# Edits to a nanobody against a Dabb family protein

The target was a Dabb family protein from the Bacteroidota/Chlorobiota group.

Target sequence: MGFSFLKQPLMLRHIVLFKFSDSSDKDEVAAHLKNLLDNLLDKIPELKGMEVGLNISTRPSAFDIVLTADFDDENGLNAYRVHPEHKKVLDYLEGKTEKSAVVDYFI

Starting nanobody (numbered sequentially, like the target): EVQLVESGGGLVQAGGSLRLFCAASGFTLSDVDAAWLRQAPGKRREWVALIFTSGDTYYADSVKDRFTISRDNAKNTVSLQMNSLKPEDTAIYFCARFEDDIFNLWGQGTQVTVSS

In silico complex, binder last:
Amino acid sequence: MGFSFLKQPLMLRHIVLFKFSDSSDKDEVAAHLKNLLDNLLDKIPELKGMEVGLNISTRPSAFDIVLTADFDDENGLNAYRVHPEHKKVLDYLEGKTEKSAVVDYFI
Amino acid sequence: EVQLVESGGGLVQAGGSLRLFCAASGFTLSDVDAAWLRQAPGKRREWVALIFTSGDTYYADSVKDRFTISRDNAKNTVSLQMNSLKPEDTAIYFCARFEDDIFNLWGQGTQVTVSS
């Protein structure tokens, strides 16, 4: 009947792109970062989903890696950002990123 | 020129207080998350406090209820009030911009030394 039109509670989708510095081994950094990010899903309760994609484009405008992370709300996102396990990823990235970009939206 | 400059560090006796300041230039500090981190000798840099663009705050467990982060939008500054200081609080304190899930701007740091 009308039940199929009921929506699940909104989720917050957090998408981040990273471009690594030219002084980095970009393939190695991307693979290691993907491993670190994938492992967060079991360590951070507020993190409800994580998908990490490695860039295959050769265009000058391409970033090197994308993560898509899902949270219940902005409080969950902020808890993830300051979580000790996420801090380890930030420590790994120090000195390795040229730029990043973020899009947050509800799904 | 985009930069962060810390001030207010110094020597203080245990139980005392200090207030650190971080002045931003070249960008609007209230548009980004701002953080204080600290590094003790031989240790990794650790979170101390963060103020989100929403105004919400986060504190490391070791400083909770003793330290207060705040932002002064008119002066384009973020500050850290440190009360009930302990020798273990001795460190170089850094102000940082937290934007797009990275720390992308750091100050030079200011030394805080807490003597017993």

All structures and binding effects described here were computed, not measured.

## Trial 1: I102L

Predicted engagement of the target by the I102L variant intensified relative to the starting design, the first reference. In the binder's CDR3, I102 had packed against target F18. Leucine kept that contact and also reached target L93, T97 and S100, suggesting that branching farther from the backbone suited this partly hydrophobic patch. I102L was carried forward.

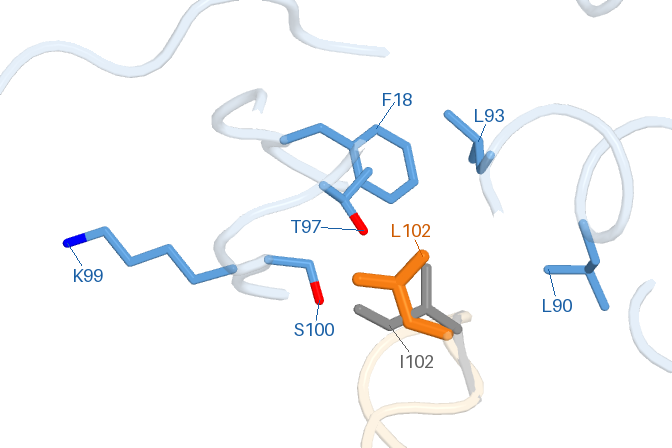
I102L is shown near target F18, L93, T97 and S100, with the old side chain gray, the new one orange and target residues blue. Throughout, dashed lines are the polar contacts of just the one model drawn; the description keeps to bonds found in a majority of the models.

## Trial 2: F98M

Modelled binding after F98M was worse than that of the reference. The CDR3 phenylalanine had rested against R81 and L90 on the target's helices, whereas methionine touched only R81. Binder L102 also lost contact with target S100, and binder D100 exchanged its backbone hydrogen bond to that serine for a different one. A flexible chain probably filled the space less well than a flat ring.

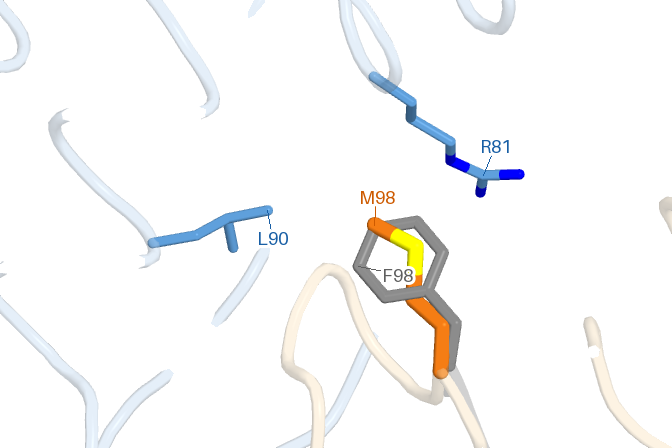
F98M is shown with target R81 and L90.

## Trial 3: Y58R

The predicted effect of Y58R on binding, judged against the reference, was a reduction. Y58, in CDR2, had packed against target V82. Arginine retained this contact, touched target N78 and formed a hydrogen bond to target N75. These additions apparently did not compensate for placing a charged, flexible side chain where a ring had covered the valine.

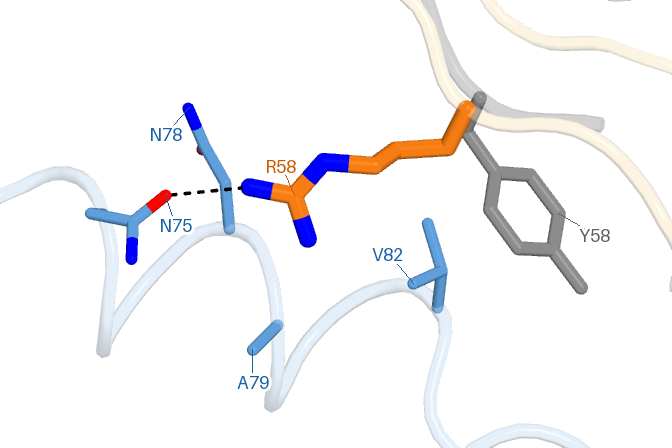
Y58R is shown with target N75, N78 and V82.

## Trial 4: F52L

With F52L, predicted engagement of the target waned sharply. Both phenylalanine and leucine at this CDR2 position lay against target N78, so the contacts alone did not explain the loss. The broad aromatic face may have provided a fit that leucine could not.

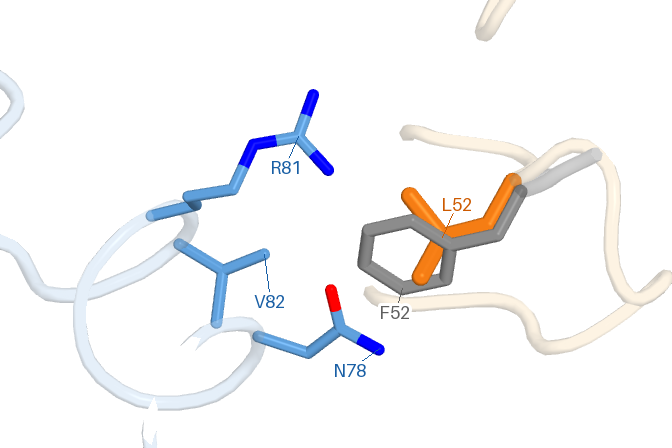
F52L is shown with target N78, R81 and V82.

## Trial 5: D101T

Computed binding after D101T was far worse than that of the reference. D101, in CDR3, had formed a hydrogen bond to target H14 and a salt bridge with target R81. The variant could not be placed reliably on the target. Threonine is uncharged, so losing the salt bridge was a plausible cause.

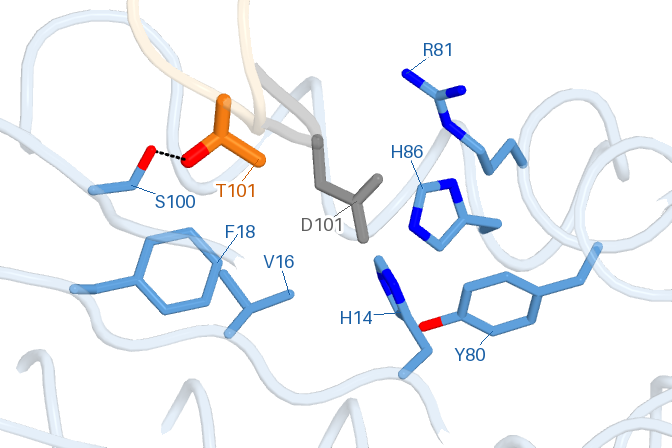
D101T is shown with target H14, V16, Y80 and R81.

## Trial 6: D101Q

The expected effect of D101Q on binding was a large reduction, and the modelled arrangement of the complex was uncertain. Glutamine can form hydrogen bonds, but it is neutral and longer than aspartate. Polarity alone therefore seemed insufficient to bridge target H14 and R81.

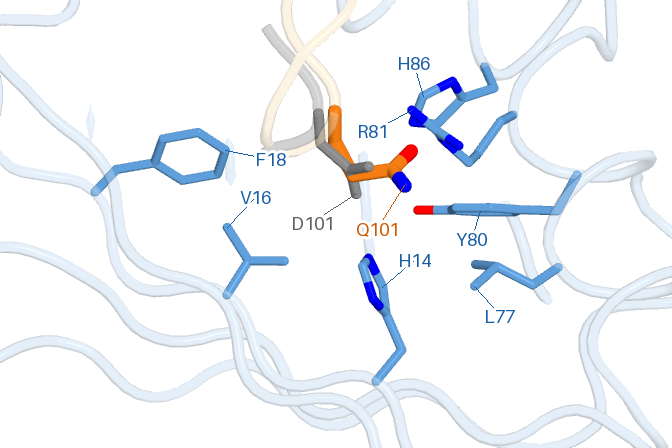
D101Q is shown with target H14, Y80, R81 and H86.

## Trial 7: D101R

Predicted engagement by the D101R variant fell steeply, with no dependable binding geometry. The edit put a long, positive side chain in place of the acid that had paired with target R81. Charge repulsion and crowding may both have contributed.

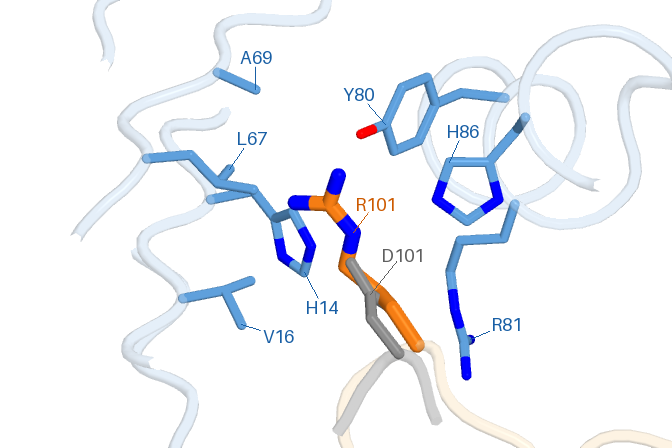
D101R is laid onto the earlier design's pose, near target H14, V16 and R81.

## Trial 8: F52D

After F52D, modelled binding was far weaker than that of the reference. The ring that had lain against target N78 gave way to a short carboxylate, and the binder's position became uncertain. Together with F52L, this suggested a need for aromatic surface here.

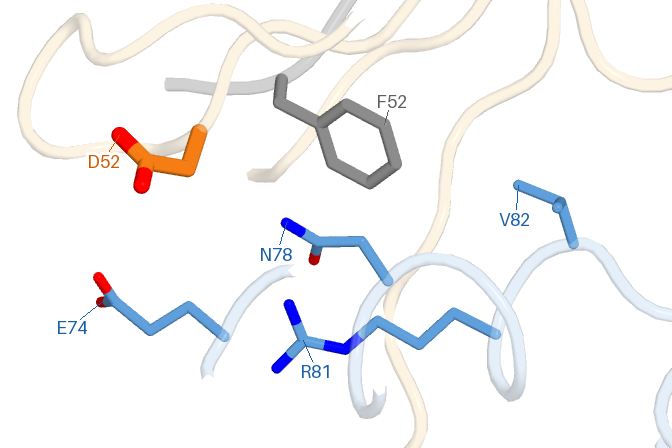
F52D is shown with target E74, N78 and R81.

## Trial 9: N104F

The computed effect of N104F on binding was a large reduction. This CDR3 asparagine had made no consistent contact with the target, yet the variant yielded no trustworthy complex. Contacts could not account for the result, although a bulky hydrophobic group might have disturbed the loop's shape.

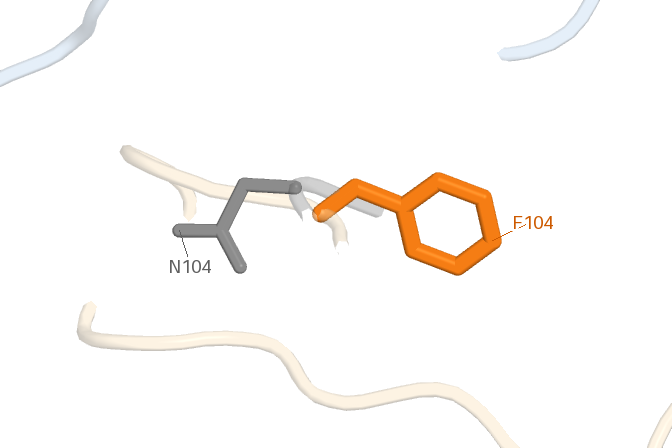
N104F is laid onto the earlier design's pose, with no target residue close enough to be drawn.

## Trial 10: F52Y

Predicted engagement by the F52Y variant persisted essentially unchanged. Tyrosine preserved the packing against target N78 and added a hydrogen bond to its backbone, while the salt bridge from binder D33, in CDR1, to target R81 disappeared. The gain and loss may have offset each other. The reference kept F52.

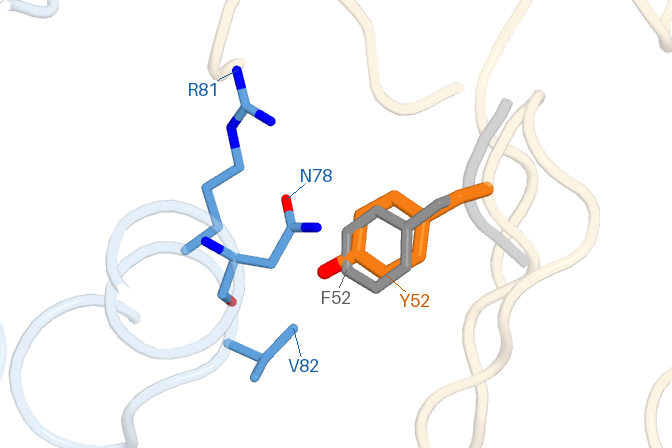
F52Y is shown with target N78, R81 and V82.

## Trial 11: D101W

Expected binding after D101W was far below that of the reference, and no credible placement emerged. Tryptophan is large and cannot reproduce aspartate's salt bridge with target R81. All the replacements tried at this position pointed to a need for a compact acid beside target H14 and R81.

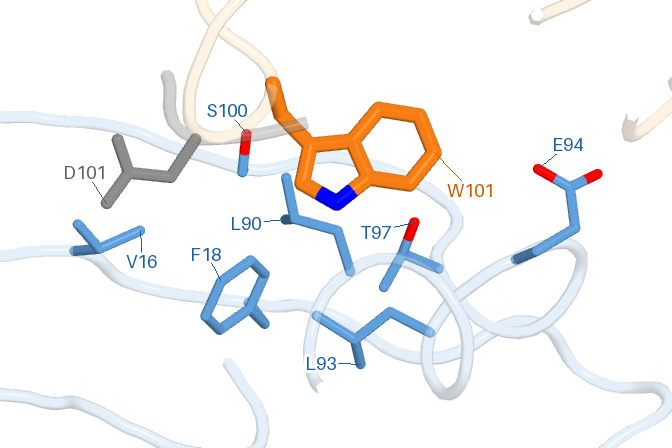
D101W is shown with target V16, F18, L90 and L93.

## Trial 12: F98K

The predicted effect of F98K was a large reduction in binding. How the variant sat on the target was left unresolved. Lysine removed the ring that had spanned target R81 and L90, and its positive charge was probably ill suited to either neighbor.

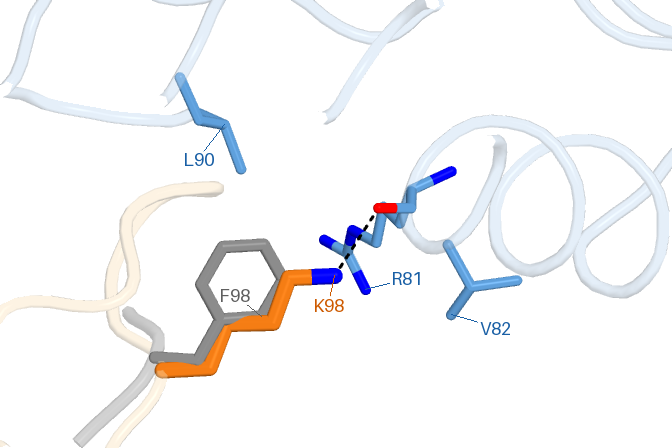
F98K is shown with target R81, V82 and L90.

## Trial 13: F98A

Modelled engagement by the F98A variant waned markedly, again without a reliable complex. Alanine's methyl group was presumably too small to cover target R81 and L90. The result suggested that removing the ring was costly even when no charge was introduced.

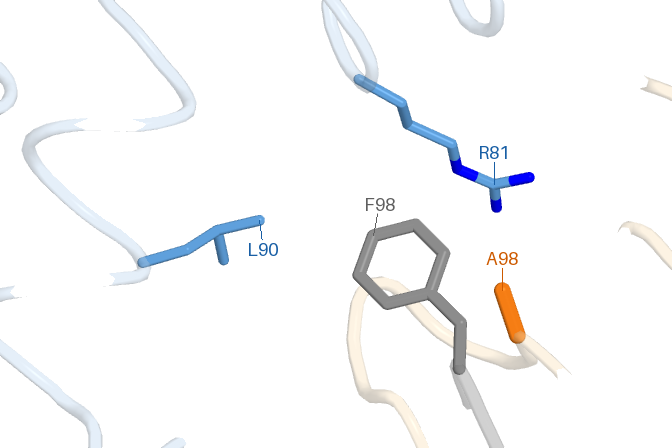
F98A is shown with target R81 and L90.

## Trial 14: F98S

Predicted binding after F98S was much worse than that of the reference. Serine made no lasting target contact, and binder framework residue W47 instead touched target R81 and L90. Binder D100 and L102 stopped packing against target S100, and D100 traded its backbone hydrogen bond to it for another. W47 apparently could not substitute for a ring within CDR3.

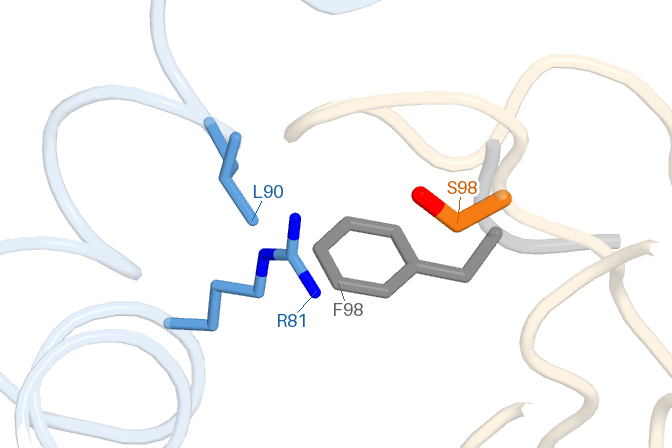
F98S is shown with target R81 and L90.

## Trial 15: Y58I

The computed effect of Y58I on binding was a large reduction. Isoleucine still touched target V82, but the binder shifted. Binder F52 gained contacts with target R81 and V82, and binder D56 with V82. In the framework, W47 left target V82, and R45 lost both its backbone hydrogen bond to target K87 and its salt bridge with target E94. Tyrosine may thus have helped set the binder's orientation.

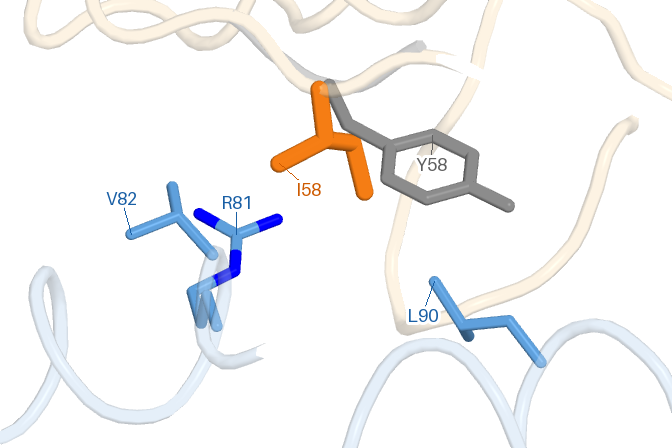
Y58I is shown near target R81, V82 and L90, with the old binder laid onto the new pose.

## Trial 16: D100Y

Predicted engagement by the D100Y variant waned. In CDR3, D100 had made a backbone hydrogen bond to target S100 and packed against S100 and V102 on that target strand. Tyrosine kept only the V102 contact. Its bulk may have held the loop's backbone away from the strand.

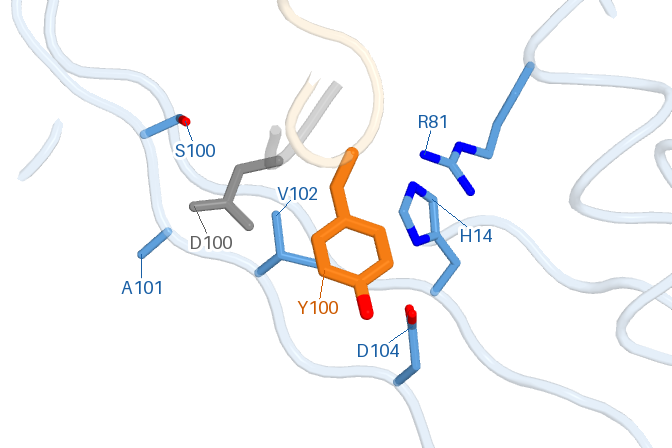
D100Y is shown with target S100, A101 and V102.

## Trial 17: D100G

Modelled binding after D100G was better than that of the reference. Glycine kept the backbone hydrogen bond to target S100 but gave up the packing against target S100 and V102. Binder D33 also lost its salt bridge with target R81. The contacts did not explain the gain, but glycine may have eased backbone strain or avoided the cost of partly burying a charge. D100G joined I102L in the reference.

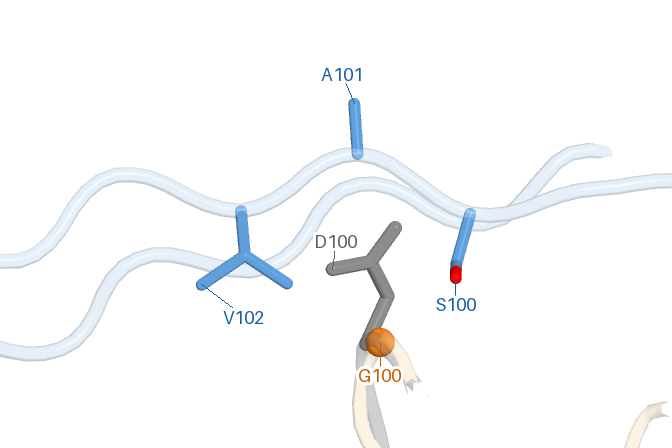
D100G is shown with target S100, A101 and V102.

## Trial 18: F98Y

The predicted effect of F98Y on binding, judged against the updated reference, was an improvement. Tyrosine preserved the packing against target R81 and L90 and added a hydrogen bond to the R81 backbone. The salt bridge between binder D33 and target R81 also returned. The hydroxyl probably supplied a polar anchor without sacrificing the ring's fit, and the edit was retained.

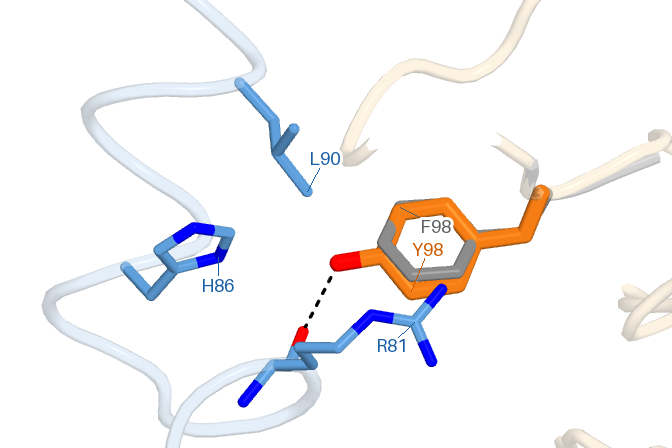
F98Y is shown with target R81, H86 and L90.

## Final design

The best design was F98Y + D100G + I102L. It was predicted to bind far better than the starting nanobody, and its interface was modelled with confidence.

Final sequence: EVQLVESGGGLVQAGGSLRLFCAASGFTLSDVDAAWLRQAPGKRREWVALIFTSGDTYYADSVKDRFTISRDNAKNTVSLQMNSLKPEDTAIYFCARYEGDLFNLWGQGTQVTVSS

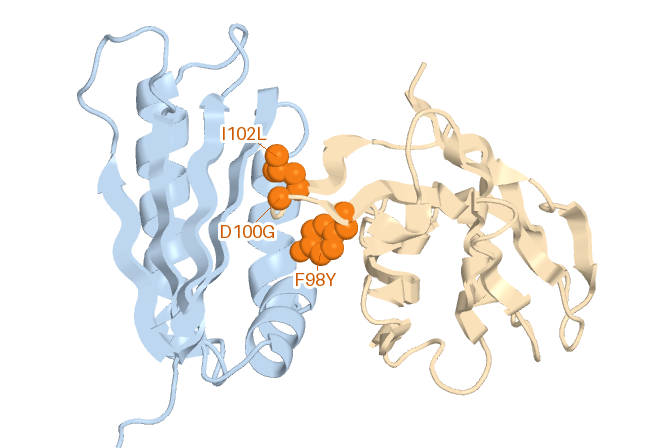
The final complex is shown with the target pale blue, the binder pale orange and the side chains that differ from the start as orange spheres.

## What the predictions favored

The predictions favored an interface organized around target R81. In the binder, they called for aspartate at 101 to pair with R81 and target H14, and an aromatic ring at 98, preferably tyrosine, across target R81 and L90. Glycine was preferred at binder position 100, where the backbone bonded to target S100, and leucine at 102, against target F18, L93, T97 and S100.

In CDR2, the predictions favored phenylalanine or tyrosine at 52 against target N78, and tyrosine at 58 against target V82. Binder D33, R45, W47 and F103 supplied further contacts with the target's R81–E94 stretch, but were never varied.

The changes to avoid, according to the predictions, were removing the acid at 101, replacing the rings at 52, 58 or 98 with nonaromatic side chains, and adding a bulky ring at 100 or 104.